# Shaping a nanobody against a protein kinase

The target is a non-specific serine/threonine protein kinase from Bilateria, possibly a single domain of it: MRDYKHSNIVEMYGSYLVDNELWVVMEYLDGGALTDLLVTSTGETRMNEQQIATVCKSVLKALAYLHSNGVIHRDIKSDSILLSTDGFVKLSDFGFCAQVMNEKKAQTIKRKSLVGTPYWMSPEVISRTPYSTEVDIWSLGIMVMEMVDGEPPYFNEQPLTAMRKIRDQPPPKLKNPHKASSLLQGFLGRCLIRDPSQRATAIDLLDHPFLRHAGNPSCLQTLLPQQTLAKGNFHMS

The starting binder is a nanobody (VHH): QVQLQESGGGLVQAGGSLRLSCAASGSIRSIFMGGWYRQAPGKQREFVAISTPNIDIYAGSVKGRFTISRDNAKNTVYLQMNSLEPEDTAVYYCNVDRDGKEYWGQGTQVTVSA

The predicted pose of the binder on its target:
Amino acid sequence: MRDYKHSNIVEMYGSYLVDNELWVVMEYLDGGALTDLLVTSTGETRMNEQQIATVCKSVLKALAYLHSNGVIHRDIKSDSILLSTDGFVKLSDFGFCAQVMNEKKAQTIKRKSLVGTPYWMSPEVISRTPYSTEVDIWSLGIMVMEMVDGEPPYFNEQPLTAMRKIRDQPPPKLKNPHKASSLLQGFLGRCLIRDPSQRATAIDLLDHPFLRHAGNPSCLQTLLPQQTLAKGNFHMS
Amino acid sequence: QVQLQESGGGLVQAGGSLRLSCAASGSIRSIFMGGWYRQAPGKQREFVAISTPNIDIYAGSVKGRFTISRDNAKNTVYLQMNSLEPEDTAVYYCNVDRDGKEYWGQGTQVTVSA
Repeated sequence: MRDYKHSNIVEMYGSYLVDNELWVVMEYLDGGALTDLLVTSTGETRMNEQQIATVCKSVLKALAYLHSNGVIHRDIKSDSILLSTDGFVKLSDFGFCAQVMNEKKAQTIKRKSLVGTPYWMSPEVISRTPYSTEVDIWSLGIMVMEMVDGEPPYFNEQPLTAMRKIRDQPPPKLKNPHKASSLLQGFLGRCLIRDPSQRATAIDLLDHPFLRHAGNPSCLQTLLPQQTLAKGNFHMS
Repeated sequence: QVQLQESGGGLVQAGGSLRLSCAASGSIRSIFMGGWYRQAPGKQREFVAISTPNIDIYAGSVKGRFTISRDNAKNTVYLQMNSLEPEDTAVYYCNVDRDGKEYWGQGTQVTVSA
């Protein structure tokens, strides 16, 4: 895991065994997680499309890198995206990553356990079929829906109900499509394709016209409180 | 008509273990997804664990202590509960998906004494 370095991936500096506890020293991002920045205190969504495109572009660069190395993240959501107060965006939460060993047989992935809730899962993760790197692209699409709507689809449903709907229903739709440009909706439509063989890759999406809206990191600074102080990150397993 | 029969609940001291079972009957050949929820007195029902063909999902509160498993030949979902704490005291409900429909068990009481 720590062999993968990229400007949009949280760097792990080292790990140490101290008194039978694993201590992980990693890069600190002082702006916190994207999940805490999606809505105001009154529940109104905060992000404009330039900000959404900037986040998507950064995450897609990380995913293109990981997928080219046969790594599936498997936990793409707003909680997994960290920001610095300068507006730099980095992907974190690699506890559930999987390695694709052989492209012709990569779809044979061992059963894994996940802590959390399923709202970002792709249809193929829930079904009986093998899955690969395309699952991260679906989850990115769900994260775009978080940025537009404030929450993922089915968020008020119990987990098993949500999983059944993900498995069985057409791709989810934005709650307020009138608040999204045709370019954003087109980008989202390339992510939320049920057939993983037809779903866009990270490389495909990096060329999508929606990402021409992406700005430099400074455009994200308006989401961040000015009183956020730099703090060390410590991760205990 | 599908019926769910839960078993394995009871009284146990803190640190102990219990194994819950949920057997599905009726005309349907297999459970596609099955899981457990729990409801403590005065609280909302909360998710515990779900098993699917590809992945198992756990609530953070039970991570590392509970293990969900399934036996499709017997149409049964299991919950192995280790290192039980008084906060695990609740009625545990089996919840399954078969053919796109959800079914709920009647619940089994788990009580963990200090």

The site has two main parts. One runs from target R111 to Y131 and includes a short strand, S113 to V115, whose backbone is available for hydrogen bonding. The other runs from target Q158 to R167 and is mostly helical, with nonpolar P159, L160 and M163 beside positively charged R164 and R167. The nanobody's CDR2 loop lies mainly along the first part, CDR3 meets the second, and CDR1 and the framework touch both.

All structures and outcomes here are computed predictions, with no measured affinities behind them. Residues are numbered sequentially along each chain, not by an antibody scheme. Every change is made in the binder, on the current lead, which at first is the starting design.

## Trial 1: M33L

What happens when M33L puts a branched side chain into CDR1? The variant underperforms the starting design in silico.

Binder M33 rests against target L160, M163 and R164. Leucine keeps L160 and M163 but trades R164 for I126, while binder F32 loses its own contact with I126. A new salt bridge from binder D97 to target R164 does not rescue the design. Methionine's longer, more flexible chain may simply fit this surface better.

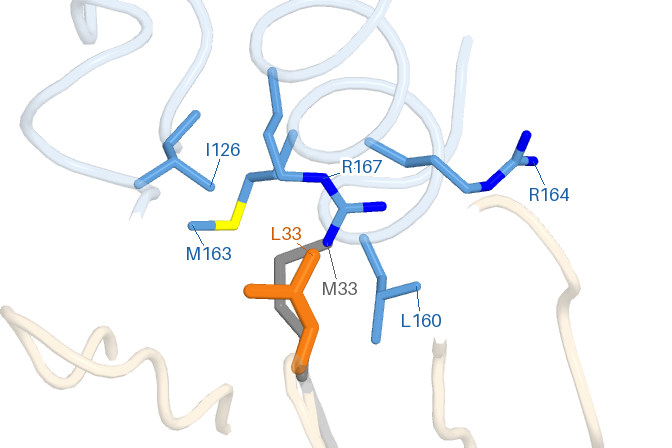
M33L is shown with target I126, L160, M163, R164 and R167, with the old side chain in gray, the new one in orange and target residues in blue. Throughout, dashed lines are the polar contacts of just the one model drawn; the text counts only contacts that most of the models share.

## Trial 2: S30N/M33W

How does CDR1 respond to S30N/M33W? The result is a far poorer predicted binder.

Binder S30 only grazes target R128, whereas M33 sits against the helix. After the changes, neither residue can be placed reliably. Tryptophan may be too bulky for methionine's place, but its effect cannot be separated from that of S30N.

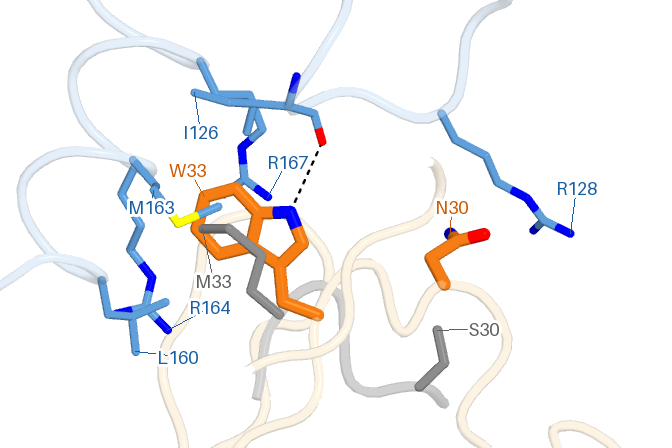
S30N and M33W appear with target I126, R128, L160, M163, R164 and R167.

## Trial 3: T52V/V96P

What comes of T52V/V96P, in CDR2 and CDR3 respectively? In silico, the pair underperforms the current lead.

The backbone of binder T52 hydrogen-bonds to target R111. Valine gives up that bond and leans on target I126 and M163, while binder position 96 stays at the fringe. Elsewhere the binder gains contacts with target R164 but loses some with I126, Q158 and L160. The missing bond or proline's constraint on the backbone could be responsible.

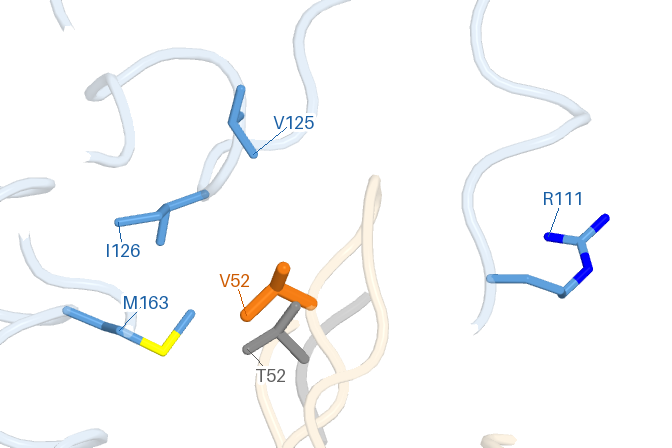
T52V is drawn with target R111, V125, I126 and M163.

## Trial 4: T52P/V96I/G100Q

And if those positions change along with another in CDR3, as T52P/V96I/G100Q? This design underperforms by a wide margin in silico.

In the current lead, binder T52 bonds to target R111, and V96 and G100 only skim the target. The variant's placement is too uncertain to reveal new contacts. Adding proline and removing glycine both restrict backbone shape, a plausible cause that this trial cannot confirm.

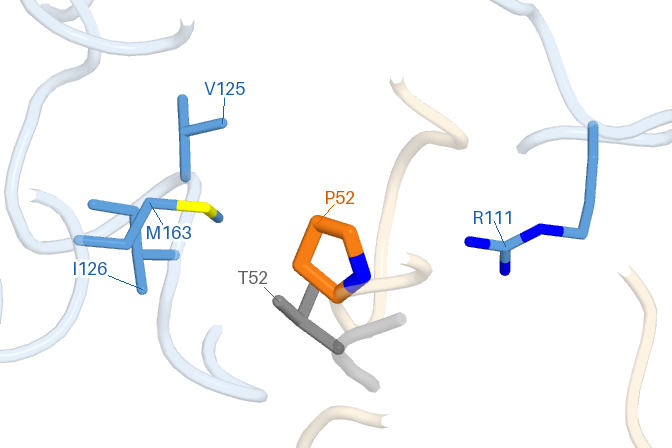
T52P is shown alongside target R111, V125, I126 and M163.

## Trial 5: N54Y

What does an aromatic ring do in CDR2, through N54Y? It makes a poorer predicted binder.

Binder N54 hydrogen-bonds to the backbone of target E124, V125, S127 and T129 and touches Y131. Tyrosine lies against S127, R128 and T129 without those bonds, and binder F32 loses contact with S127 and R128. A compact amide that both donates and accepts hydrogen bonds seems better suited to this exposed backbone.

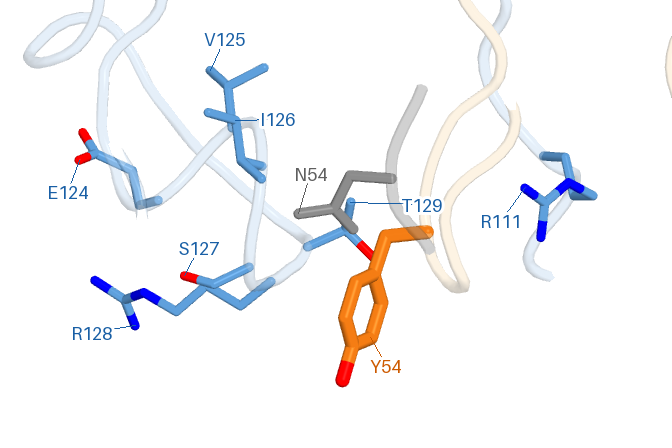
N54Y appears with target R111 and the stretch from E124 to T129.

## Trial 6: D56I

How does D56I fare, exchanging a CDR2 charge for a hydrophobic group? It underperforms in silico, so the starting design remains the current lead.

Binder D56 forms a salt bridge with target R111 and pairs its backbone with that of L114. Isoleucine keeps the pairing and still touches R111, but cannot complement its charge. Among other shifts, binder P53 loses its backbone bond to R111. These polar losses probably outweigh the contacts gained elsewhere.

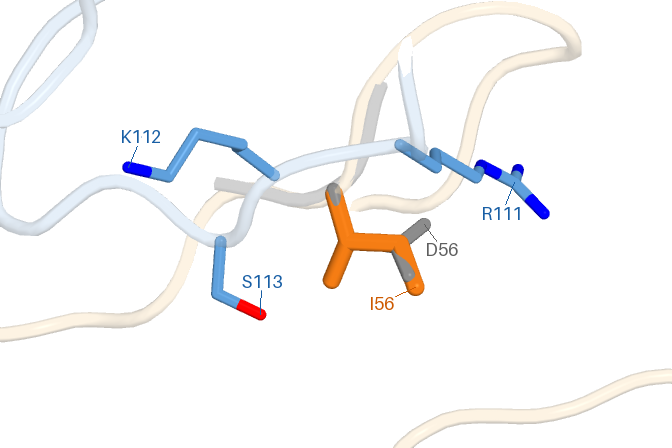
D56I is drawn with target R111, K112 and S113.

## Trial 7: F32Y/I57L

What follows from F32Y/I57L, which adds a hydroxyl in CDR1 and moves a side-chain branch in CDR2? The variant outperforms the starting design in silico and becomes the current lead.

Binder I57 touches target M121 and M163. Leucine leaves M163, keeps M121 and settles along L114 through P118. Meanwhile, binder Y32 retains only R167 from phenylalanine's contacts with target I126, S127, R128 and R167. Leucine's fit along the strand and adjoining loop is a tempting explanation, though neither change is tested alone.

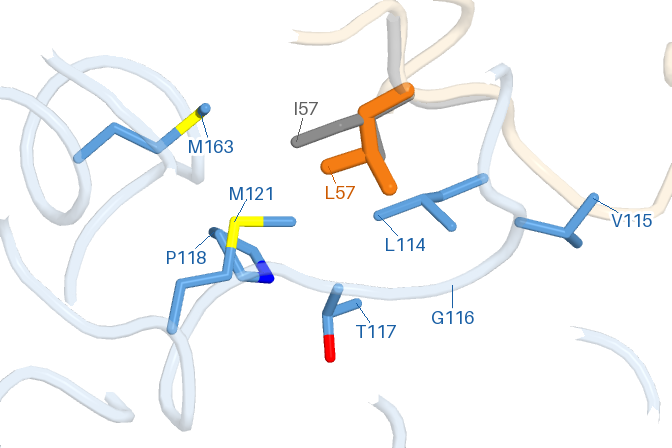
I57L is shown with target L114 through P118, M121 and M163.

## Trial 8: Y58R

What about Y58R, at the next CDR2 position? This is a poorer predicted binder than the current lead.

Both residues pair their backbone with target L114 and G116. Tyrosine also rests against target S113, whereas arginine hydrogen-bonds to it. The ring may offer a better surface, or an added positive charge may be unwelcome near target R111 and K112. A new hydrogen bond is not automatically a gain.

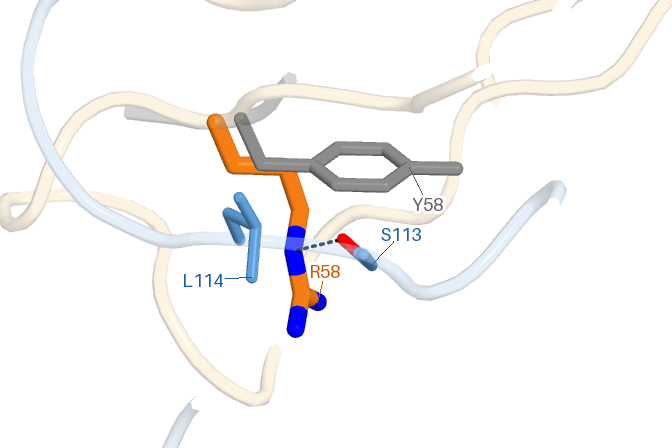
Y58R appears with target S113 and L114.

## Trial 9: I55V/D56S

Where does shortening neighboring CDR2 side chains with I55V/D56S lead? To a far poorer predicted binder.

Binder I55 nestles against target L114, M121 and V125, which valine scarcely reaches. In the current lead, binder D56 makes backbone bonds to target K112 and L114, and serine keeps only the latter. Binder L57 also loses target M121, although M33 gains L160. Together the changes appear to loosen both hydrophobic contact and strand pairing.

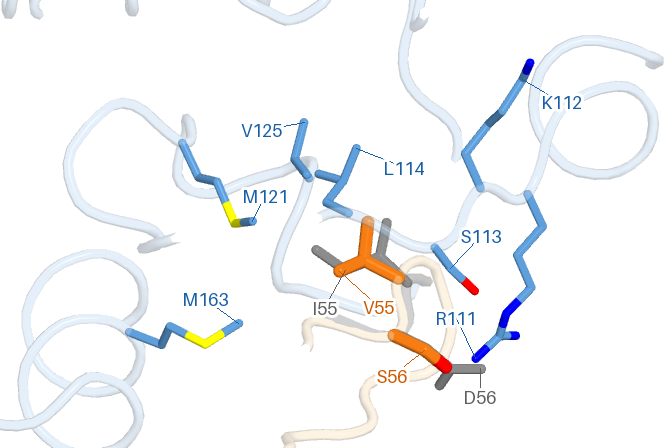
I55V and D56S are drawn with target R111 through L114, M121, V125 and M163.

## Trial 10: R29T

What is the effect of removing a CDR1 charge with R29T? The design outperforms the current lead in silico and replaces it.

Neither arginine nor threonine makes lasting contact with the target here, and the only shift elsewhere is that binder N54 stops resting against target V125. The contacts do not explain the gain.

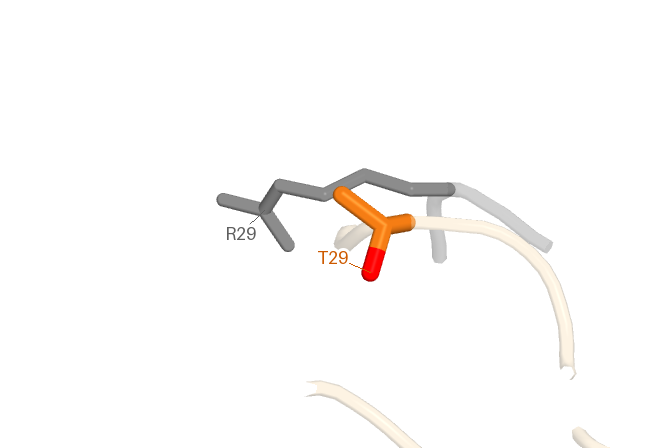
R29T is shown with no target residue near enough to draw.

## Trial 11: E102D

How does a shorter acid, E102D, behave in CDR3? It performs about the same in silico and is not carried forward.

Aspartate keeps glutamate's hydrogen bond to target T161 and salt bridge with R164. It gives up the close fit against L160 and T161 and the bond to the T161 backbone. The retained polar interactions may therefore matter more than the extra reach.

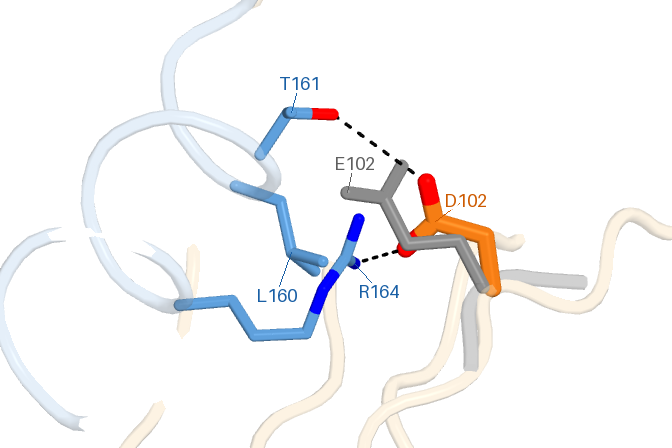
E102D appears with target L160, T161 and R164.

## Trial 12: K101G

What happens when K101G removes the neighboring CDR3 side chain? In silico, the variant underperforms.

Binder K101 only brushes target R164, and glycine makes no consistent contact. Next door, binder E102 no longer sits snugly against target T161. Since E102D loses that fit without evident cost, added loop flexibility may be the likelier explanation.

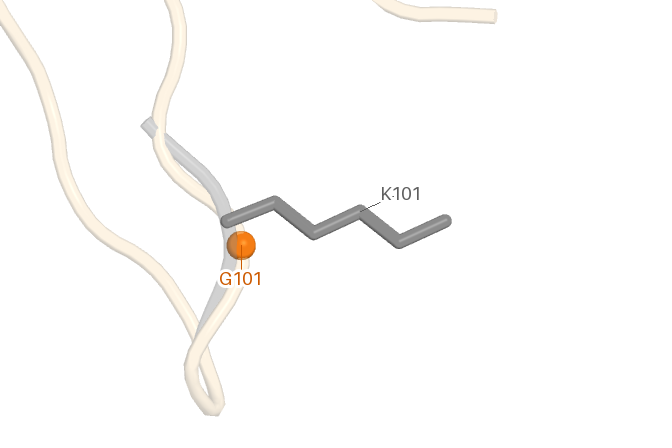
K101G is shown with no target residue within drawing distance.

## Trial 13: Y32N

How does Y32N, replacing a CDR1 ring with a small amide, turn out? It gives a better predicted binder, which becomes the current lead.

Before the change, binder Y32 lies against target R128 and R167 and hydrogen-bonds to the R128 backbone. Asparagine holds no regular contact with the target, so the contacts leave this improvement unexplained.

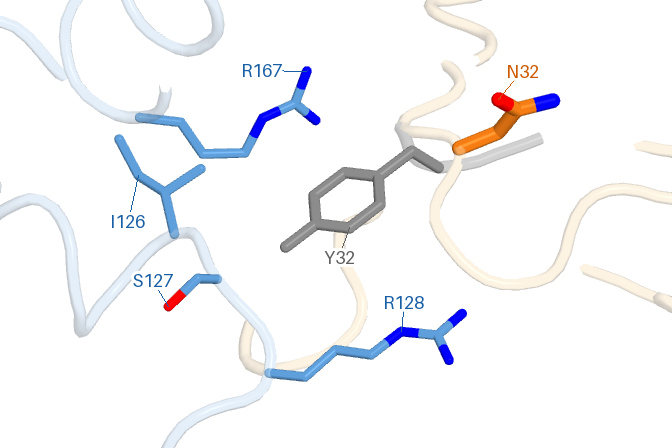
Y32N is drawn with target I126, S127, R128 and R167.

## Trial 14: N32Y/D97E/R98M

What if tyrosine returns alongside CDR3 changes, as N32Y/D97E/R98M? The combination outperforms the current lead in silico and is kept.

Binder Y32 again meets target R128 and R167, now bonding to the backbones of I126 and R128. Like aspartate, binder E97 touches target R164 and forms a salt bridge with R167. Position 98 has no lasting target contact either way, and binder D56 gains a salt bridge with target K112.

The design differs from the trial 10 lead only by D97E/R98M, so that pair appears helpful when tyrosine is present. Which member matters, and whether restoring tyrosine helps, remains open.

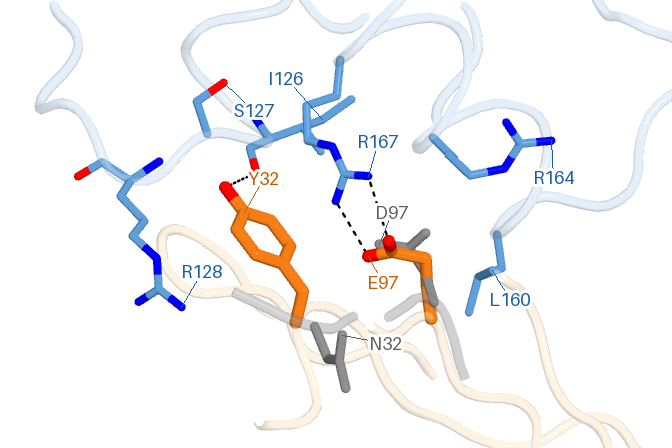
D97E and N32Y appear with target I126, S127, R128, L160, R164 and R167.

## What the target wants

The best design overall carries R29T/F32Y/I57L/D97E/R98M. It is a far better predicted binder than the start, with a confidently modelled interface.

Its sequence is: QVQLQESGGGLVQAGGSLRLSCAASGSITSIYMGGWYRQAPGKQREFVAISTPNIDLYAGSVKGRFTISRDNAKNTVYLQMNSLEPEDTAVYYCNVEMDGKEYWGQGTQVTVSA

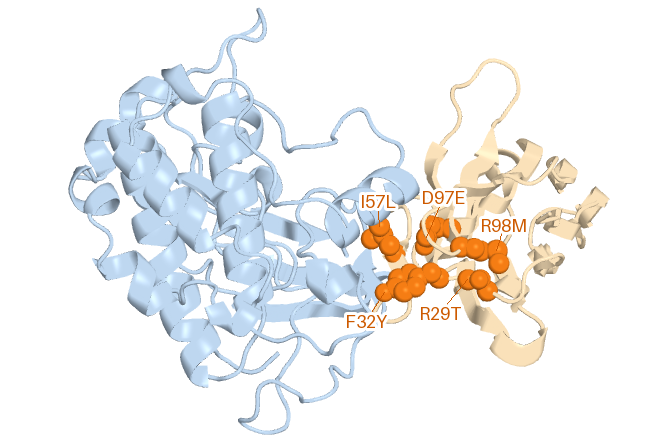
The whole final complex shows the target in pale blue and the binder in pale orange, with side chains that differ from the start as orange spheres.

Along the target's strand and the region that follows, the predictions favor a closely fitted CDR2. That means a small hydrogen-bonding amide at binder position 54, full-sized aliphatic side chains at 55 and 57, an acid at 56 and an aromatic ring at 58, with the backbones of 56 and 58 paired to the target's.

At the helix, they favor covering target P159, L160 and M163 with largely nonpolar side chains, supplied by binder M33, Y37, F47 and I50. Acids at binder 97 and 102 complement target R167 and R164, and either acid serves at 102. Threonine is preferred to arginine at binder 29, while position 32 need not be aromatic.

The predictions disfavor leucine at binder 33, tyrosine at 54, isoleucine at 56, arginine at 58 and glycine at 101. On the evidence of combined changes only, they also argue against tryptophan at 33, replacing T52 and V96, and shortening 55 and 56 together.